# Side-chain changes in a minibinder against a bacterial DUF1579 protein

The target is a bacterial DUF1579 domain-containing protein.

Target sequence: MTTIRDLDRLTGTWTVTGGATGTVTYTWLDGGHFLVQHIDLHQNGQHVTGIEIIGHHRPFGAEQADPDVTSRFYGRDGETLDYVYDIDGDTLTIWGGHRGSPARYRADFDAEGTTLSGEWVWPGGSYRATQTRVR

Starting binder sequence: MSYVKIERVGNFLVIWPPVSHGYAATVISVSDEDDEVDEEELEELKEEARRRGAQVSYINFDTLEDLLDWYYENYREEYYRER

The two are predicted to dock like this:
Amino acid sequence: MTTIRDLDRLTGTWTVTGGATGTVTYTWLDGGHFLVQHIDLHQNGQHVTGIEIIGHHRPFGAEQADPDVTSRFYGRDGETLDYVYDIDGDTLTIWGGHRGSPARYRADFDAEGTTLSGEWVWPGGSYRATQTRVR
Amino acid sequence: MSYVKIERVGNFLVIWPPVSHGYAATVISVSDEDDEVDEEELEELKEEARRRGAQVSYINFDTLEDLLDWYYENYREEYYRER
């Protein structure tokens, strides 16, 4: 079972290349329950910026936080999108919307943890996106 | 609730699955009943999707049944949510 602690290996700043280009930065929100991803990318000539908050969410009234690591992206144009994160060994999977979604990213960390090489796929298409650690 | 966005644009359907911080776009036509695909409208639709930042693909189906079978096979959870 993936926990938010397993995503600590994402912390820092990454240069993204491939089907999207630019920079993403992951930082811990104070308290250690959420990672915040800061996005500054270009995709097909569009500047995409925003934040994504990743963790075990506990909505009002819930007795326990969600055991899944989930997230919500908040974009500059008001887009809000949900994801589910999973790490298995050195493989990161991100499903668009829900666990098991046909729209998903799958990527492998290299041995040093400095390159995350992967691909978004969905019915009808795919693109590669590689993240290279800057720091 | 559906996790993909589906739109009708003229004689095309567009499925927008969520991908990295946005959407991809799968543009779909069904060509049965002797309708030809309007290539000018297709290219305009693809360009608009690209302007929104989407990676775009195109699929034509010979029949509506082929489209529905494809949708069921690829989007099973969304299919059941829509029922």

Every structure described here, like every gain, loss or lack of effect, is computed rather than measured.

## The position 21 loop and surrounding contacts

Step 1 combines the binder changes p.His21Ile, p.Gly53Thr, p.Gln55Ser and p.Arg81Gln. His21 touches target Ile39 and Phe73 and hydrogen-bonds to target Glu52 and Tyr83; Gly53 bonds to target Asn44, Gln55 meets target Trp122 and Tyr127, and Arg81 grazes target His98. The set is predicted to be strongly deleterious. No reliable pose emerges, so the cause cannot be located.

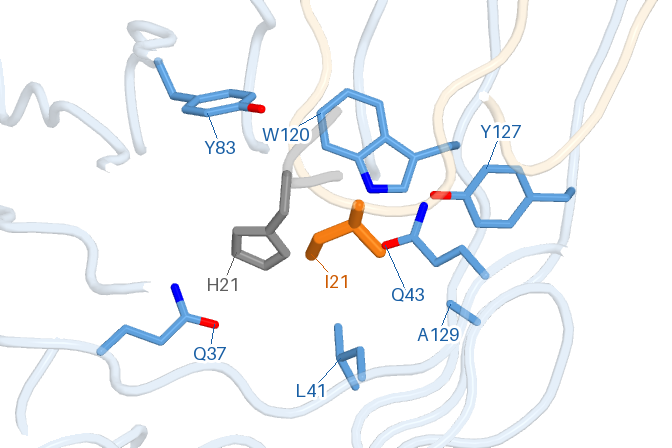
The p.His21Ile change, overlaid on the earlier pose, with the old side chain gray, the new one orange and target residues, including Leu41 and Tyr83, blue. Each close-up shows one of several predicted models, with close polar atoms joined by dashes; the description keeps to bonds found in a majority of the models.

Step 2, p.Tyr3Phe, removes a hydroxyl from a ring lying against target Gly97 and His98. It is predicted to be neutral. Phenylalanine keeps these neighbours and adds target Gly96 and Pro102, suggesting that the ring suffices here.

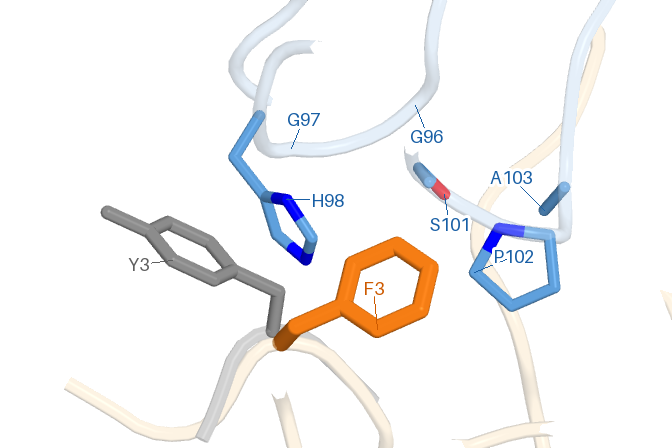
The p.Tyr3Phe change beside target Gly96, Gly97, His98 and Pro102.

Step 3 introduces p.Pro17Gly, p.Ser20Val, p.Gly53Ser and p.Glu77Ser, at residues contacting target Trp122, Trp120, Asn44 and His98, respectively. The variant underperforms in silico. The pose shifts and Val20 additionally reaches target Tyr127, but Gly17 disengages while Ser53 and Ser77 make only glancing contact, losses that may outweigh the added packing.

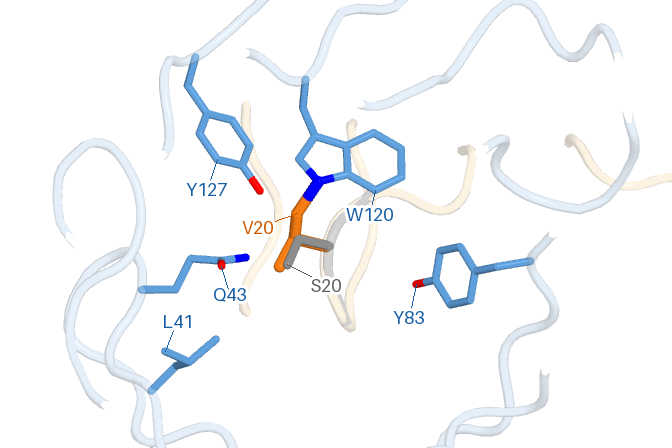
The p.Ser20Val change near target Trp120 and Tyr127.

Step 4 brings p.Val19Ala, p.Arg50Val, p.Arg51Tyr and p.Ala54Gly. Val19 rests against target Trp120 and Trp122, Arg50 brushes target Asn44, and the backbones of Val19, Arg51 and Ala54 bond to target Tyr83, Gln46 and Asn44, respectively. The combination is predicted to impair binding severely. Its placement is uncertain; lost hydrophobic contact with the tryptophans is one possible cause.

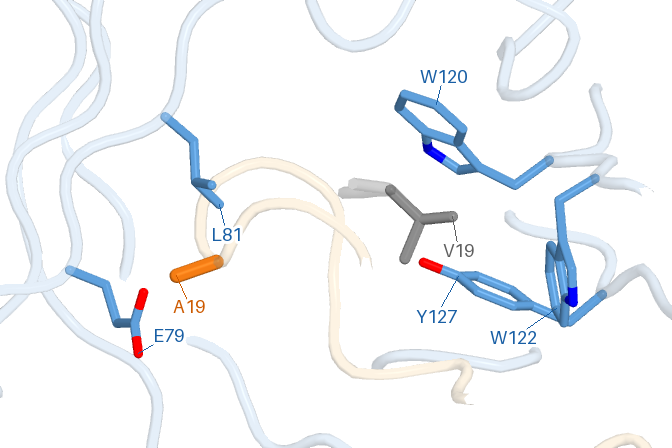
The p.Val19Ala change, overlaid on the earlier pose, near target Trp120 and Trp122.

Step 5 applies p.Arg51Asp, p.Gly53Val, p.Ala54Val and p.Ser57Tyr. The Arg51 backbone bonds to target Gln46, those of Gly53 and Ala54 to target Asn44, and Ser57 to the backbone of target Gly124. The result is predicted to be very harmful, leaving no dependable pose. Branched valines might distort the binder's loop, or tyrosine might crowd the target.

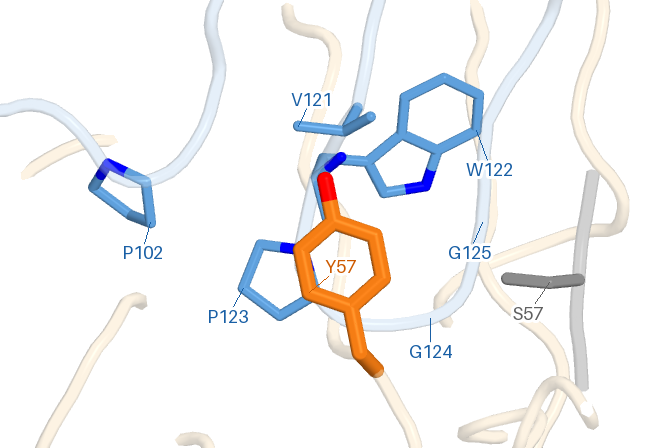
The p.Ser57Tyr change, overlaid on the earlier pose, near target Pro123 and Gly124.

Step 6, p.His21Phe, replaces the histidine that touches target Ile39 and Phe73 and bonds to target Glu52. It is predicted to be harmless. Phenylalanine forfeits that bond, retains the backbone bond to target Tyr83 and reaches target Gln37 and Leu41, so broader packing may compensate.

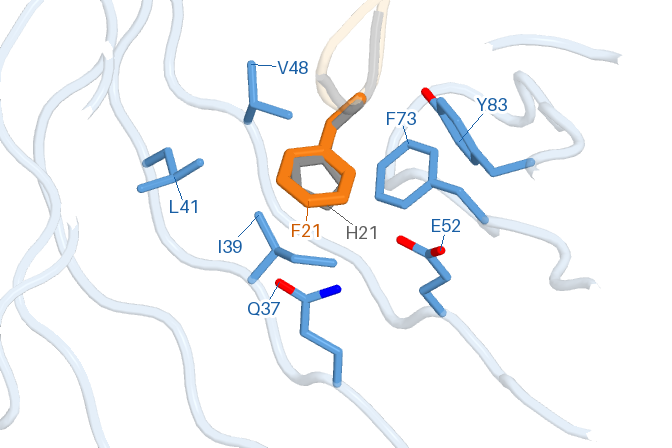
The p.His21Phe change among target Gln37, Ile39, Leu41 and Phe73.

## Strand 2 and the target's aromatic surface

Step 7 pairs p.Pro18Ala with p.Ala54Gln, where Pro18 adjoins target Gly96 and the Ala54 backbone bonds to target Asn44. The pair greatly underperforms in silico and cannot be placed reliably. Proline's rigidity may matter, although neither change is tested alone.

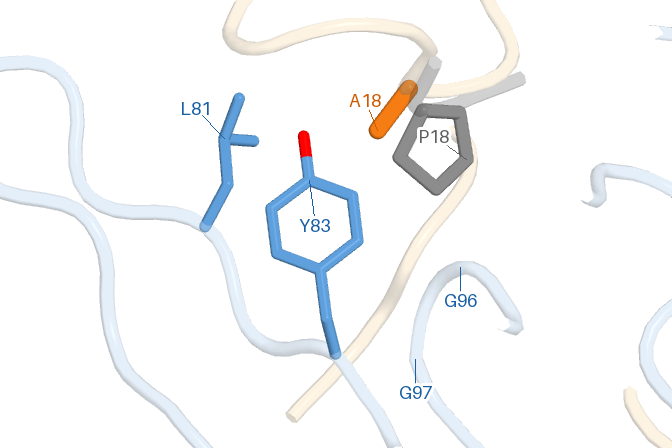
The p.Pro18Ala change near target Leu81, Tyr83 and Gly96.

Step 8 makes p.Pro17Gln and p.Ser20Gly, replacing residues that lean on target Trp122 and Trp120, respectively. It is predicted to be beneficial and replaces the starting design as the running best. Gln17 still meets target Trp122, and Gly20 takes over backbone bonding to target Tyr83 from binder Val19 and His21. Binder Pro18 now touches target Leu81, and Val19 reaches target Tyr127. Added backbone freedom may let this segment settle more closely.

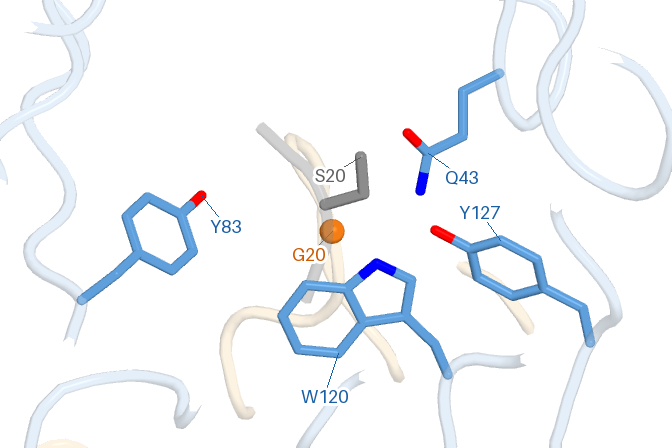
The p.Ser20Gly change near target Gln43, Tyr83 and Trp120.

Step 9 adds p.Phe12Tyr, p.Val19Leu, p.Gly20Lys and p.Gln55Phe. Phe12 has no persistent partner; Val19 touches target Trp120, Trp122 and Tyr127, Gly20 bonds to target Tyr83, and Gln55 meets target Trp122. The set is predicted to be deleterious. Leu19 keeps valine's partners, the Lys20 backbone bonds to target Gln43, and Phe55 extends to target Tyr127. These contacts do not explain the decline, though bulk at binder positions 19 and 20 may be costly.

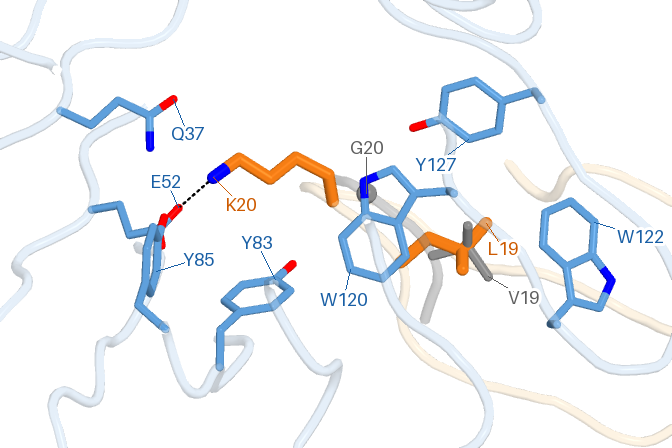
The p.Val19Leu and p.Gly20Lys changes near target Tyr83, Trp120 and Trp122.

Step 10 combines p.Tyr3Phe, p.Gly20Pro, p.Tyr23Arg and p.Gln55Phe. In the running best, Tyr3, Gly20 and Tyr23 hydrogen-bond to target Asp82, Tyr83 and Glu79, respectively, while Gln55 touches target Trp122. The variant is predicted to impair binding, although Arg23 forms a salt bridge with target Glu79 and the Pro20 backbone bonds to target Gln43 and Tyr127. A stiffer loop or the missing ring at position 23 could be responsible.

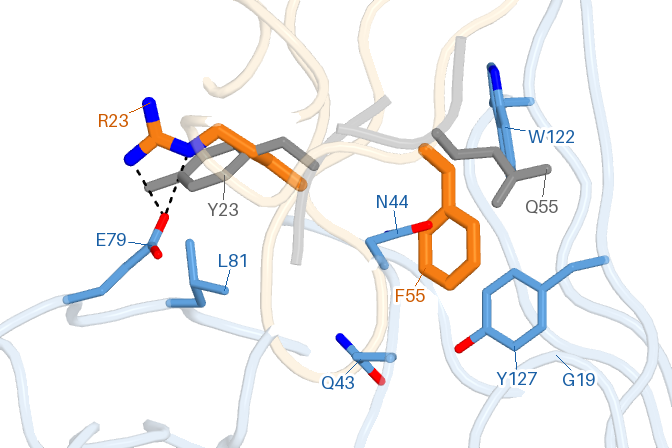
The p.Gln55Phe and p.Tyr23Arg changes with target Glu79, Trp122 and Tyr127.

## Around target Trp122 and Pro123

Step 11, p.Trp70Ser, shrinks a helix 2 residue that lies against target Pro123. It is predicted to be highly deleterious. Serine makes no lasting target contact, suggesting that the broad indole is needed to cover the proline ring, and perhaps to support the binder's fold.

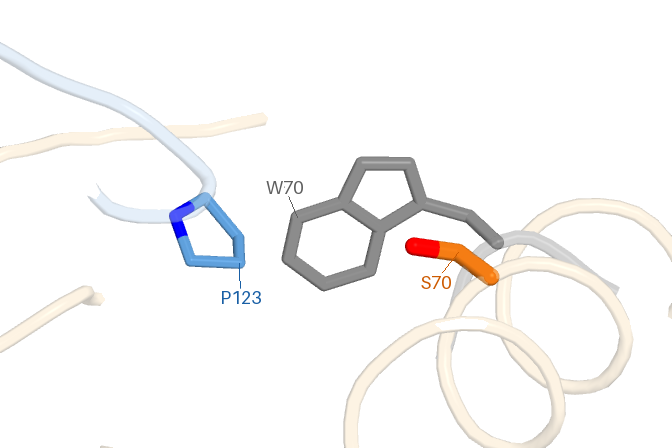
The p.Trp70Ser change beside target Pro123.

Step 12 isolates p.Gln55Phe, at the strand 4 residue touching target Trp122. It is predicted to improve binding and is carried forward. Phe55 contacts target Gln43, Asn44, Trp122 and Tyr127, and a ring probably suits this partly aromatic surface better than a flexible amide. The declines in steps 9 and 10 therefore likely involve its companion changes.

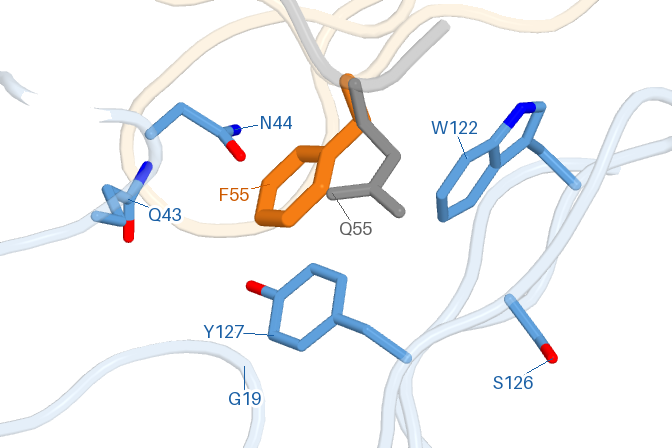
The p.Gln55Phe change among target Gln43, Asn44, Trp122 and Tyr127.

## Polar contacts of the binder's loops

Step 13, p.His21Asn, again replaces the histidine bonded to target Glu52. It is predicted to be neutral and is not retained. Asparagine still touches target Ile39 and Phe73 without that bond, which, as in step 6, appears dispensable.

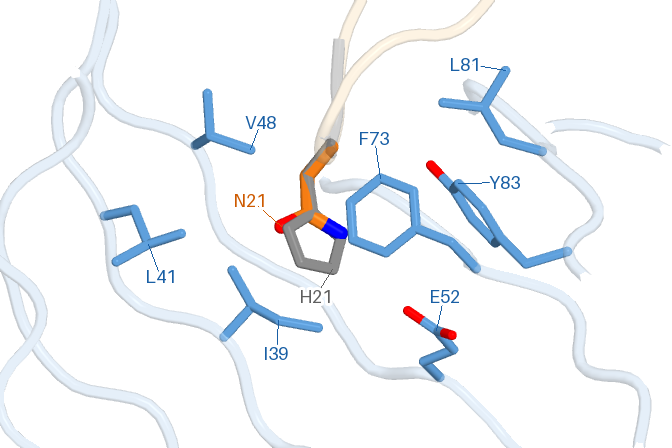
The p.His21Asn change near target Ile39, Glu52 and Phe73.

Step 14 joins p.Lys5Arg and p.Ala54Asn; Lys5 lacks a stable target partner, and Ala54 now only skims target Asn44. The pair is predicted to be harmless, leaving the running best unchanged. Arg5 remains unengaged, while a backbone bond from Asn54 to target Asn44 apparently brings little net benefit.

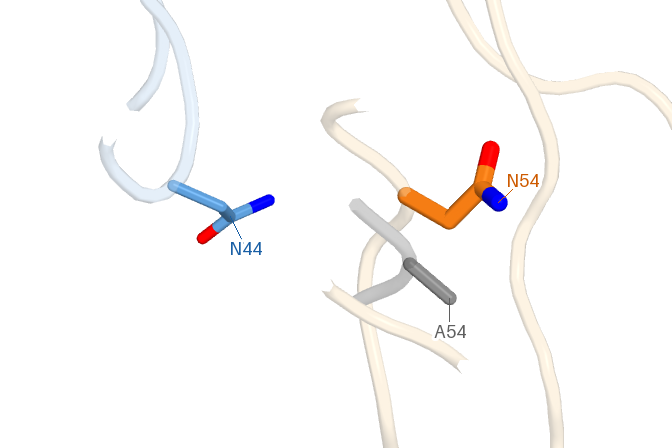
The p.Ala54Asn change beside target Asn44.

Step 15 repeats p.Lys5Arg and p.Ala54Asn alongside p.Val14Ile and p.Ala49Thr, at further positions without persistent target contact. This variant outperforms the running best in silico and succeeds it. Backbone bonds link binder Asn54, Gly20 and His21 to target Asn44, Gln43 and Tyr83, respectively. Comparison with step 14 implicates Ile14, Thr49 or their interplay with the other changes. Neither engages the target, so the effect may act through the binder's fold.

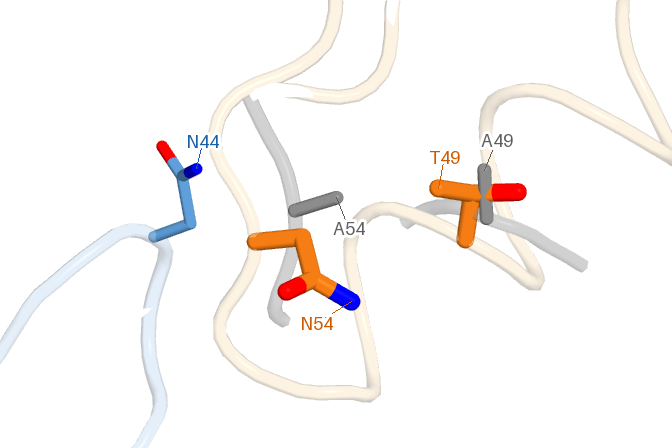
The p.Ala54Asn and p.Ala49Thr changes with target Asn44.

## Binder Tyr23 and other side-chain contacts

Step 16 enlarges residues through p.Val19Tyr and p.Tyr23Trp; Val19 sits against target Trp120 and Trp122, and Tyr23 against target Leu81. The pair is predicted to be severely harmful. No trustworthy pose remains, possibly because one or both larger rings cannot fit.

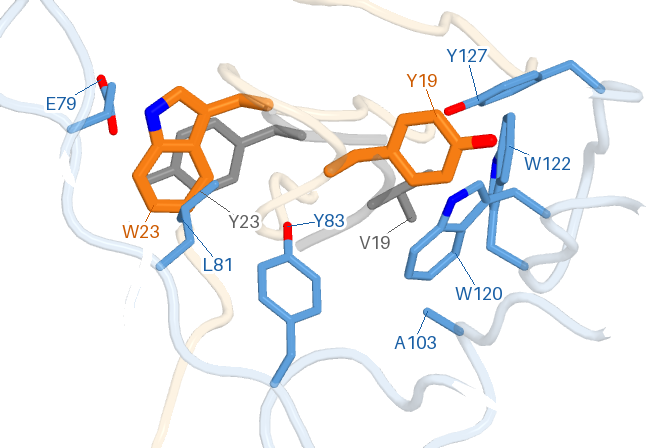
The p.Val19Tyr and p.Tyr23Trp changes, overlaid on the earlier pose, near target Leu81, Trp120 and Trp122.

Step 17 couples p.Tyr23Phe with p.Glu78Ile, where Tyr23 touches target Leu81 and Glu78 hydrogen-bonds to target His98. The variant underperforms by a wide margin in silico. Neither new residue holds contact, the pose moves, and binder Gly20, His21 and Ser57 lose hydrogen bonds. The hydroxyl, the carboxylate or both may help orient the binder.

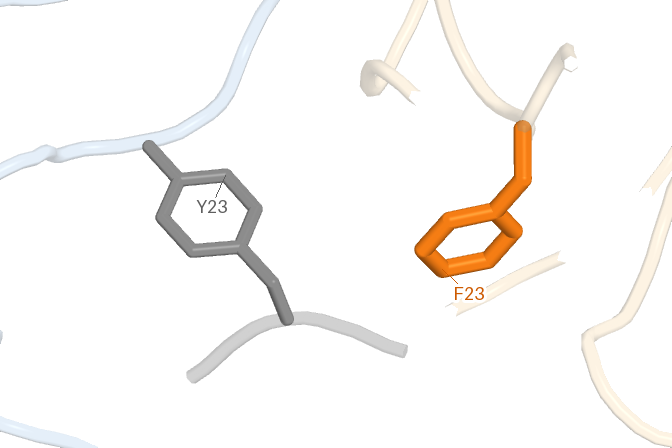
The p.Tyr23Phe change, with the old binder overlaid on the new pose and no target residue near enough to draw.

## The interface as a whole

The best design overall comes from step 15 and greatly outperforms the start in silico. It carries p.Lys5Arg, p.Val14Ile, p.Pro17Gln, p.Ser20Gly, p.Ala49Thr, p.Ala54Asn and p.Gln55Phe.

Final binder sequence: MSYVRIERVGNFLIIWQPVGHGYAATVISVSDEDDEVDEEELEELKEETRRRGNFVSYINFDTLEDLLDWYYENYREEYYRER

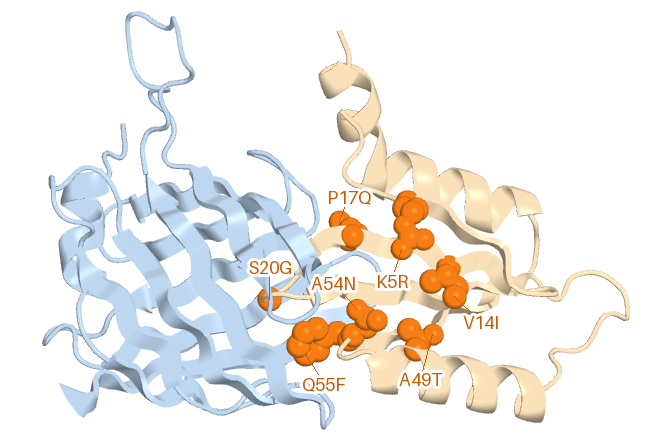
The final complex, with the target pale blue, the binder pale orange and side chains differing from the start as orange spheres.

The predictions most clearly favor aromatic side chains at binder positions 55 and 70: phenylalanine against target Trp122 and Tyr127, and tryptophan against target Pro123. Position 21, facing target Ile39 and Phe73, accepts histidine, phenylalanine or asparagine, and position 3 accepts tyrosine or phenylalanine.

On the weaker evidence of combined changes, they favor Gln17 with a flexible Gly20, a rigid Pro18, a compact hydrophobic Val19 against the target's tryptophans, Tyr23 beside target Leu81, and a hydrogen-bonding Glu78 at target His98. Small residues at binder positions 53 and 57 also seem worth preserving. The predictions disfavor reducing Trp70 to serine and, more tentatively, resizing Val19, enlarging Gly20 or replacing Tyr23, even when the variant gains new contacts.